A binder for this site must cover a surface of mixed chemistry, where acidic side chains sit beside small nonpolar patches, histidines and a tryptophan, across helices and a β-strand. Burying such a surface strips water from its polar groups, which then need new partners. The target is a response regulator from Lysobacter, possibly a single domain of it, and the binder is a nanobody.

Target sequence: MRLLIVEDELPLAEVMAAGLEASGYHVWHTDNVSHAIALADEHRFDCAVLDVELGQQSGCEVADHLVAIKLPFFFATGAGDGAIPARLAAYSVLAKPFTLAKLVSFIERIATPQ

Starting nanobody: QVQLVESGGGLVQAGGSLRLSCAASGLTVSYASMGWFRQAPGKEREFVAAISQFGSTKYADSVKGRFTISRDNSKNTQYLQMNSLKPEDTAVYYCAATERYFRYSEEDYDYWGQGTQVTVSS

Co-folded model of the target and the binder:
Amino acid sequence: MRLLIVEDELPLAEVMAAGLEASGYHVWHTDNVSHAIALADEHRFDCAVLDVELGQQSGCEVADHLVAIKLPFFFATGAGDGAIPARLAAYSVLAKPFTLAKLVSFIERIATPQ
Amino acid sequence: QVQLVESGGGLVQAGGSLRLSCAASGLTVSYASMGWFRQAPGKEREFVAAISQFGSTKYADSVKGRFTISRDNSKNTQYLQMNSLKPEDTAVYYCAATERYFRYSEEDYDYWGQGTQVTVSS
């Protein structure tokens, strides 16, 4: 299963990537909107995990693109993150902090099996 | 198109040092896992070192403490500093890259350079 992680907190991103790879997933990572969209267009992912806050950018911009290309995703959001707009309110949200097990459970529920 | 170009190879006496460079184009080094592999005559290609997009490193046991992998994101280039070279380090050294998280097997790398010869004389 091929996963895209869009996360700008690099220590967290590495923990997520390492844990998911050890669990048998194949993981790509980026920290910004334009690269996330480029990766999503260049590769076939089964699921994406989107941080809502990407520095001065919003993961909701990535989500809009993923909706357009029908790539399954969910948000990962922490305290103090901005609100998810109404157009995206139906998509699943994993609250930070989370365990690897909870992250995996969200991925397995949301991903499109190949 | 992704291209990886190695440089800095050559002939050096045992105990000497070399610094290999791998310049990338079509790929942003800061978002990639970068690696070095080597192949001596008559042997299979083997893992030497890797650096993840997060800066984490891994080394083959045979080079630990002597080789250091690093990168310069502003030049889109990775480096392998090779110190205390031994005749056993004689090989063609290959730069490799993947946009995936950090791997050690050659089959996990998508992009490869043409290789640069390192020869260590006794």

All structures and effects on binding here are computed estimates, presumably reasonable but not measured. Residues are numbered sequentially along each chain, not by an antibody scheme. Swaps are always in the nanobody, and the residues they contact are the target's.

In the starting model, the nanobody's CDR1 loop meets target Asp31, Asn32 and His35, while CDR2 rests on the helix bearing Glu14. From CDR3, Arg100 forms a salt bridge with target Glu21 and lies against His26 and Trp28, and Tyr101 pairs its backbone with target Val27.

The first step combines Gln53Tyr, Glu99Tyr and Tyr111His. Gln53, in CDR2, grazes His29. In CDR3, Glu99 hydrogen-bonds to His43 but lies near the like-charged Glu42, and Tyr111 has no lasting contact. Predicted affinity falls sharply. The variant cannot be placed reliably on the target, so contacts offer no explanation, and the start remains the working design.

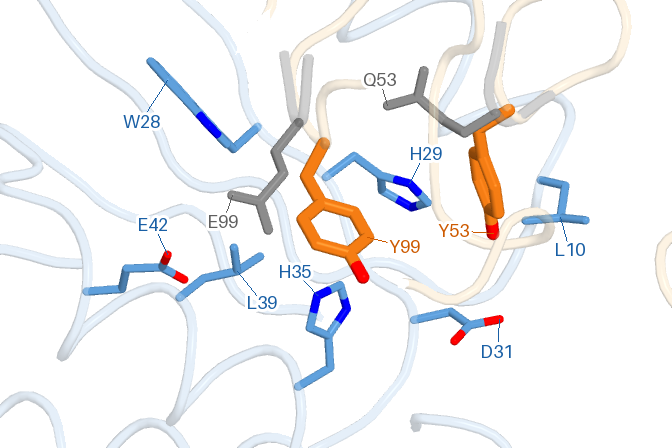
Glu99Tyr and Gln53Tyr, with old side chains gray, new ones orange, and target residues including His29, His35 and Glu42 blue. These views use one predicted model apiece and draw its polar contacts as dashes; the discussion ignores those that don't recur across predictions.

The next step makes only Gln53Tyr and Glu99Tyr, at the positions beside His29 and His43. Computed binding again goes far down, with no dependable pose. The loss therefore does not require Tyr111His.

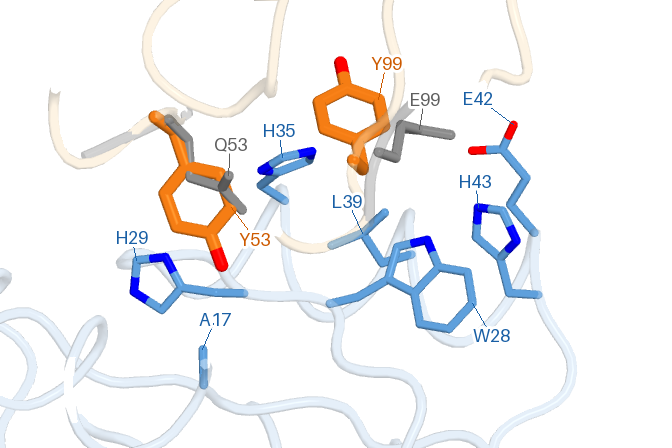
Glu99Tyr and Gln53Tyr with target His29, Glu42 and His43.

Glu99Tyr is now joined by Tyr31Leu and Ser105Lys. Tyr31, in CDR1, hydrogen-bonds to Asp31 and Asn32 and leans on His35, while Ser105 in CDR3 has no regular partner. Predicted binding is essentially unchanged, and the swaps are not kept. Leu31 retains only His35, Tyr99 lies against His35 and Leu39, and Lys105 stays free. New packing and relief of charge repulsion may offset the lost hydrogen bonds.

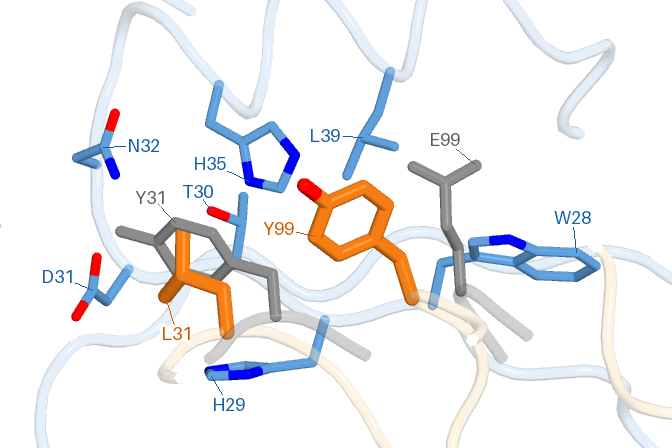
Tyr31Leu and Glu99Tyr with target Asp31, Asn32, His35 and Leu39.

Pairing Tyr31Leu with Gln53Tyr alters the same CDR1 contacts and the light touch on His29. The calculation strongly disfavors it and finds no reliable pose. Every variant with Tyr53 has fared this way, suggesting that the ring is too bulky there, though it is never tested alone.

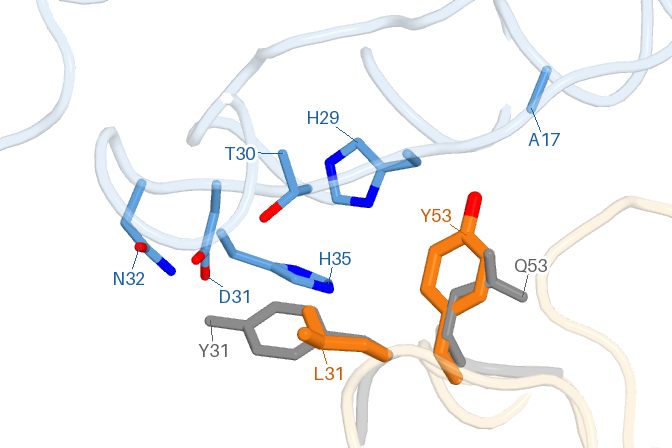
Tyr31Leu and Gln53Tyr laid onto the earlier design's pose, with target His29, Asp31 and His35.

Tyr31Leu is then tried with Ser52Ala, at a CDR2 serine that just reaches Glu14. Predicted binding is greatly reduced, and the placement is uncertain. The serine hydroxyl may support the loop, or losing Tyr31's hydrogen bonds may be costly without compensation.

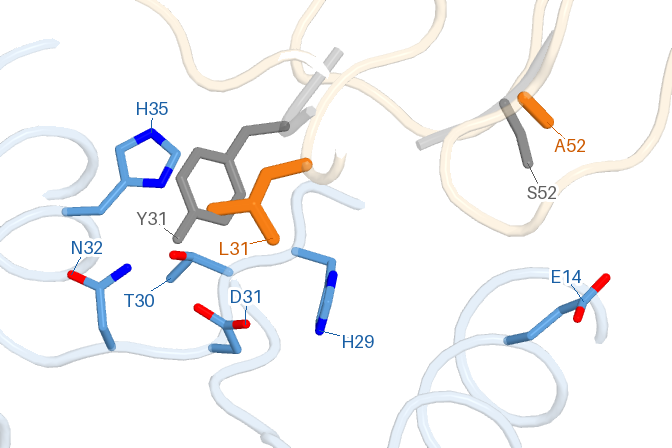
Tyr31Leu and Ser52Ala with target Glu14, Asp31 and His35.

Phe54Tyr and Tyr101Ser change two rings on one target helix. Phe54, in CDR2, covers Leu10, Ala13 and Glu14, plus His29 on the strand. Tyr101 covers Glu14, Ala17, Ala18 and Glu21 and hydrogen-bonds to Glu14. Predicted affinity falls. No trustworthy pose emerges, but serine is presumably too small to cover the alanines.

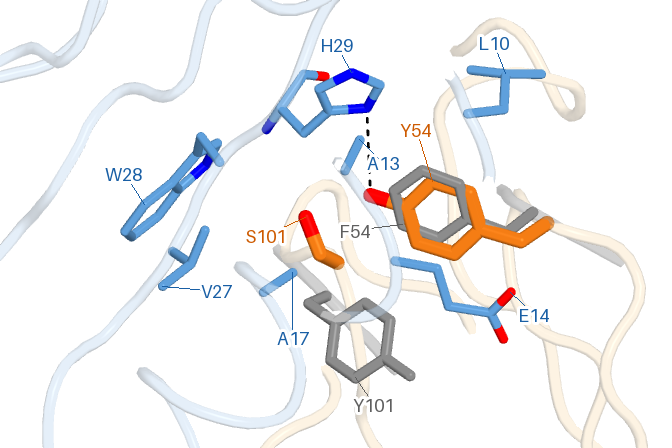
Phe54Tyr and Tyr101Ser with target Leu10, Ala13, Glu14 and Ala17.

At the same two helix contacts, the next swaps are Phe54Tyr and Tyr101Gly. Computed binding goes down steeply, again without a settled pose. Glycine removes the side chain and loosens a backbone that pairs with Val27, which may explain why it fares worse than serine. The start is still the working design.

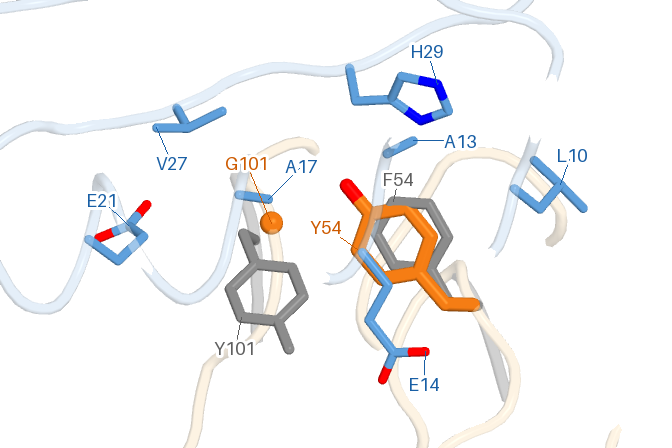
Phe54Tyr and Tyr101Gly with target Glu14, Ala17, Glu21 and Val27.

Ser30Arg in CDR1 and Phe102Ser in CDR3 replace residues with no consistent target contact. Predicted binding is improved, and both enter the working design. Arg30 forms a salt bridge with Asp31, Ser102 remains free, and the binder's Phe54 gains contact with Ala17. A long cationic side chain reaching a carboxylate is the likeliest benefit, although the swaps are not separated.

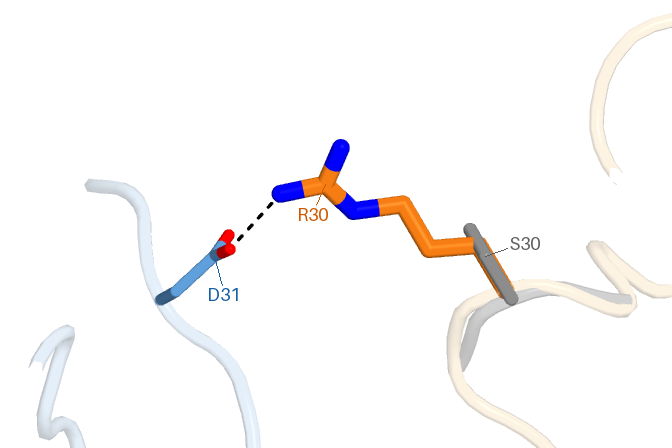
Ser30Arg with target Asp31.

On this background come Tyr31Leu, Glu99Tyr and Asp108Tyr. Tyr31 still engages Asp31, Asn32 and His35, Glu99 sits near Glu42, and Asp108 in CDR3 has no partner. Predicted affinity rises, and all three are carried forward. Leu31 and Tyr99 share His35, and Tyr99 also covers Leu39 and pairs its backbone with His29. Tyr108 brushes Glu21, while Phe54 loses Ala17. The swaps at 31 and 99 were earlier part of a neutral set. They may suit better now that Arg30 engages Asp31, or removing another negative charge may help against this acidic surface.

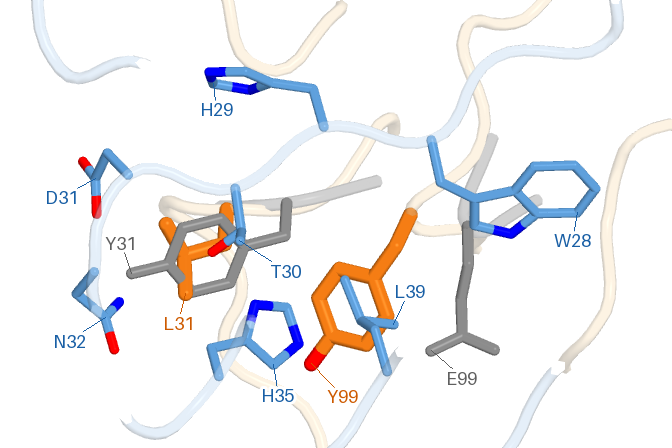
Tyr31Leu and Glu99Tyr with target His29, Asp31, His35 and Leu39.

Arg30Ser, Leu31Arg and Tyr101Thr alter, respectively, the bridge to Asp31, the packing on His35, and the ring over Ala17, Ala18 and Glu21. The set is disfavored by the calculation. Arg31 takes over the bridge but leaves His35. Thr101 keeps Ala17 and Val27 and hydrogen-bonds to Glu21, yet loses Ala18, and the binder's Arg100 and Arg103 lose contacts with Glu21. The new polar bonds apparently do not repay these losses.

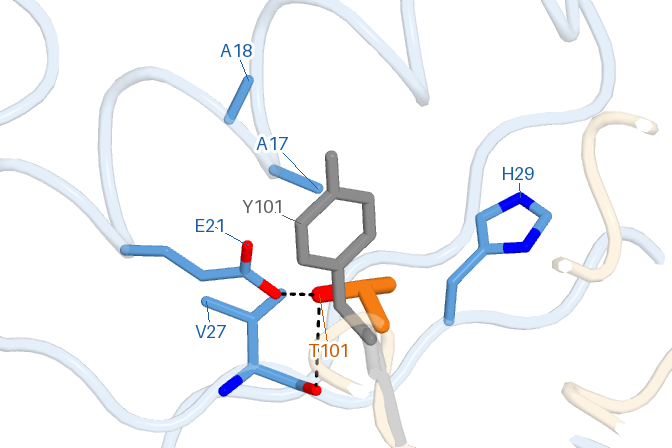
Tyr101Thr with target Ala17, Ala18, Glu21 and Val27.

Tyr104Gly and Tyr111His replace two CDR3 tyrosines, the first without a steady partner and the second only skimming Glu42. Computed binding goes up, and the working design takes both. Neither new residue holds the target, and hydrogen bonds to target His29, His26 and Glu21 disappear elsewhere, so the contacts do not explain the gain.

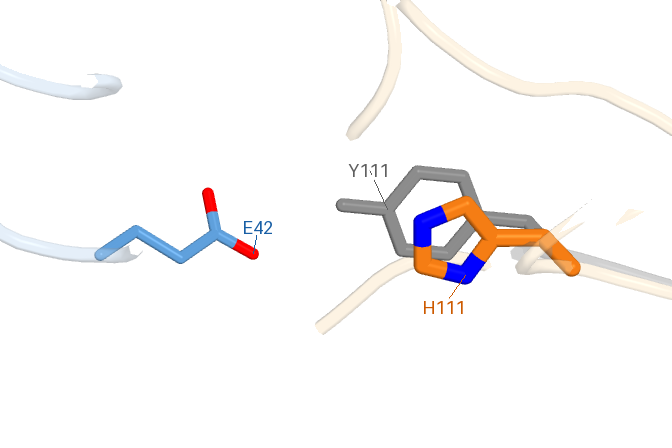
Tyr111His with target Glu42.

Next come Tyr99Phe and Tyr108Trp. Tyr99 rests on His35 and Leu39, and Tyr108 now lies against Glu21 and hydrogen-bonds to it. Predicted binding is reduced. Phe99 keeps the packing and pairs its backbone with His29, while Trp108 moves to His26. Either the missing hydroxyl at 99 or the larger ring at 108 could be responsible.

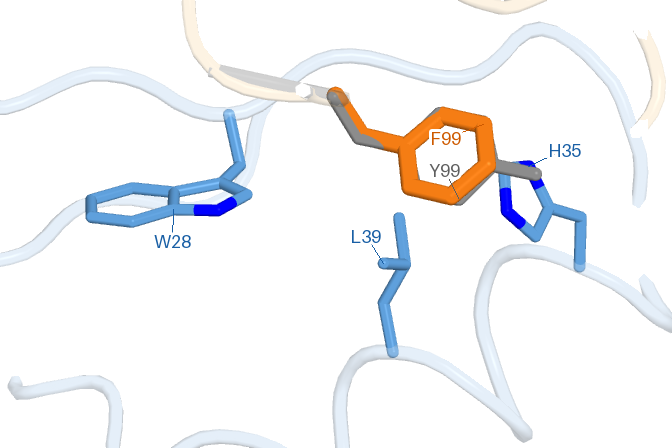
Tyr99Phe with target Trp28, His35 and Leu39.

Arg30Gln, Tyr99Leu and Tyr108Asp replace those same tyrosines together with the arginine bridging to Asp31. Predicted affinity falls a long way. Gln30 and Asp108 find no stable partner, and Leu99 only grazes Trp28 and Leu39. A lost salt bridge, thinner packing and added negative charge probably combine, despite a new hydrogen bond from the binder's Ser52 to Glu14.

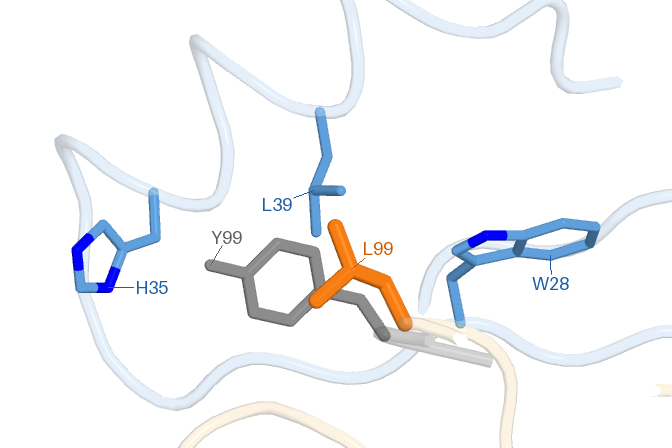
Tyr99Leu with target Trp28, His35 and Leu39.

Ser52Thr and Tyr108His act on the faint contact with Glu14 and on the ring bonded to Glu21. The pair is favored by the calculation and joins the working design. Thr52 still scarcely reaches Glu14, and His108 has no persistent contact. The contacts leave the gain unexplained, but Tyr108's bond to Glu21 appears dispensable.

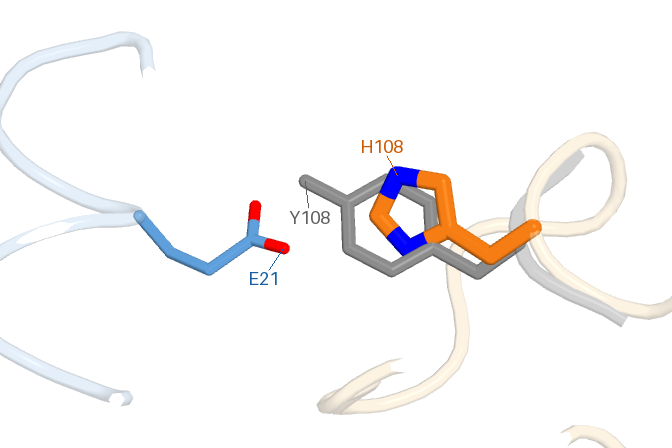
Tyr108His with target Glu21.

Tyr99Asn and Tyr101Glu exchange the rings lying on His35 and Leu39 and on Ala17, Ala18 and Glu21. Computed binding goes down sharply. Asn99 keeps only Leu39, losing also the backbone bond to His29 that the working design had regained. Glu101 still pairs with Val27, but leaves both alanines and sits against Glu21. Lost nonpolar cover and neighboring carboxylates are plausible causes.

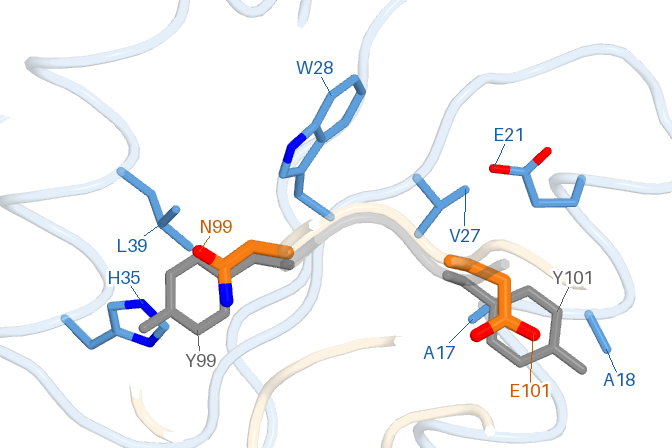
Tyr101Glu and Tyr99Asn with target Ala17, Glu21, His35 and Leu39.

Arg30Lys and Phe54Arg change the partner of Asp31 and the ring over Leu10, Ala13, Glu14 and His29. Predicted affinity falls. Lys30 hardly reaches Asp31, and Arg54 lies along Leu10, Pro11 and Glu14, leaving Ala13 and His29. Positive charge alone seems insufficient: lysine is shorter than arginine, and arginine fits a nonpolar patch less well than a phenyl ring.

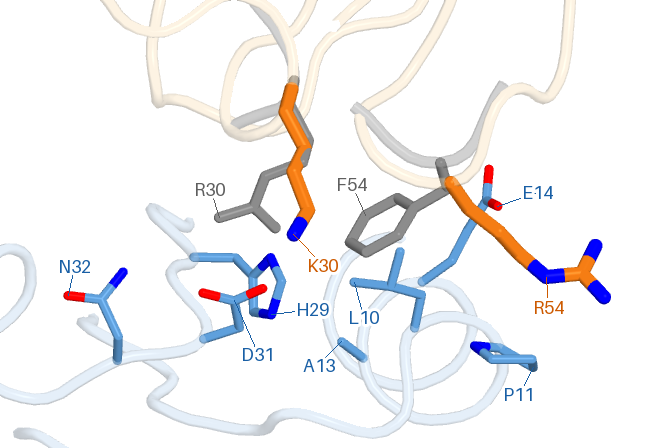
Phe54Arg and Arg30Lys with target Leu10, Ala13, Glu14 and Asp31.

Leu31Ile and Tyr101Phe modify the side chains on His35 and on Ala17, Ala18 and Glu21. Predicted binding is reduced. Both new residues keep the same partners, so the contacts give no clear reason. Isoleucine's branching or the missing tyrosine hydroxyl may matter.

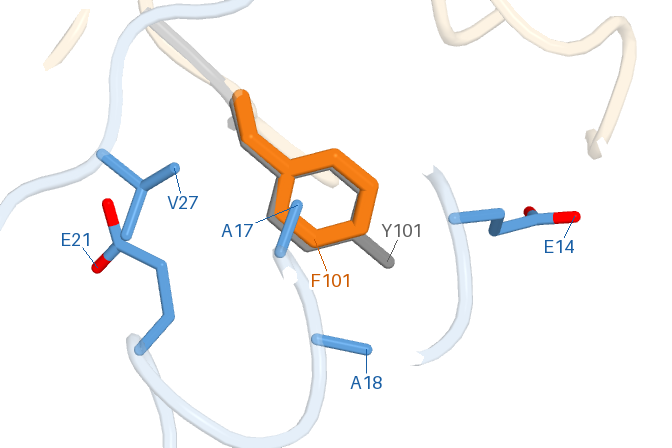
Tyr101Phe with target Glu14, Ala17, Ala18 and Glu21.

The best design overall carries Ser30Arg, Tyr31Leu, Ser52Thr, Glu99Tyr, Phe102Ser, Tyr104Gly, Asp108His and Tyr111His. Its predicted binding is greatly improved over the start, and its interface is modelled with confidence.

Final nanobody: QVQLVESGGGLVQAGGSLRLSCAASGLTVRLASMGWFRQAPGKEREFVAAITQFGSTKYADSVKGRFTISRDNSKNTQYLQMNSLKPEDTAVYYCAATYRYSRGSEEHYDHWGQGTQVTVSS

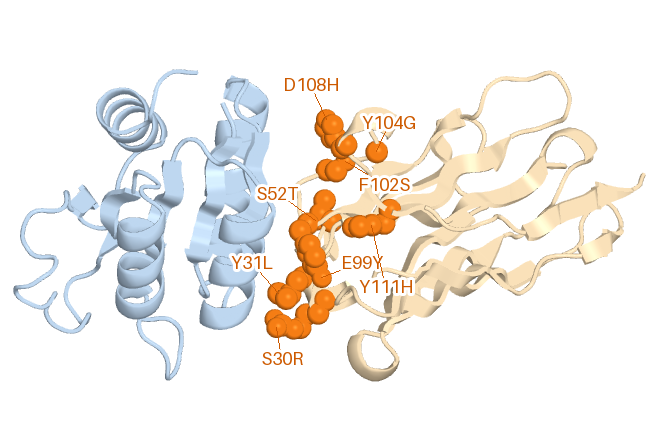
The final complex, with the target pale blue, the binder pale orange and side chains that differ from the start as orange spheres.

For this target, the predictions favor three aromatic anchors on the binder: Phe54 over Leu10, Ala13, Glu14 and His29, Tyr99 over His35 and Leu39, and Tyr101 over Ala17, Ala18 and Glu21. The two tyrosines also pair their backbones with the target strand at His29 and Val27. Around them, the favored design has leucine at 31 against His35, and arginines at 30 and 100 reaching Asp31 and Glu21. Threonine at 52, small residues at 102 and 104, and histidines at 108 and 111 accompany predicted gains while making little or no contact.

The predictions argue against tyrosine at binder position 53, small or charged replacements for the anchors, shorter side chains at 30, and carboxylates facing the target's glutamates. Even conservative swaps at 31, 99 and 101 appear in disfavored variants. Because every step changes several residues, these preferences are inferences from combinations.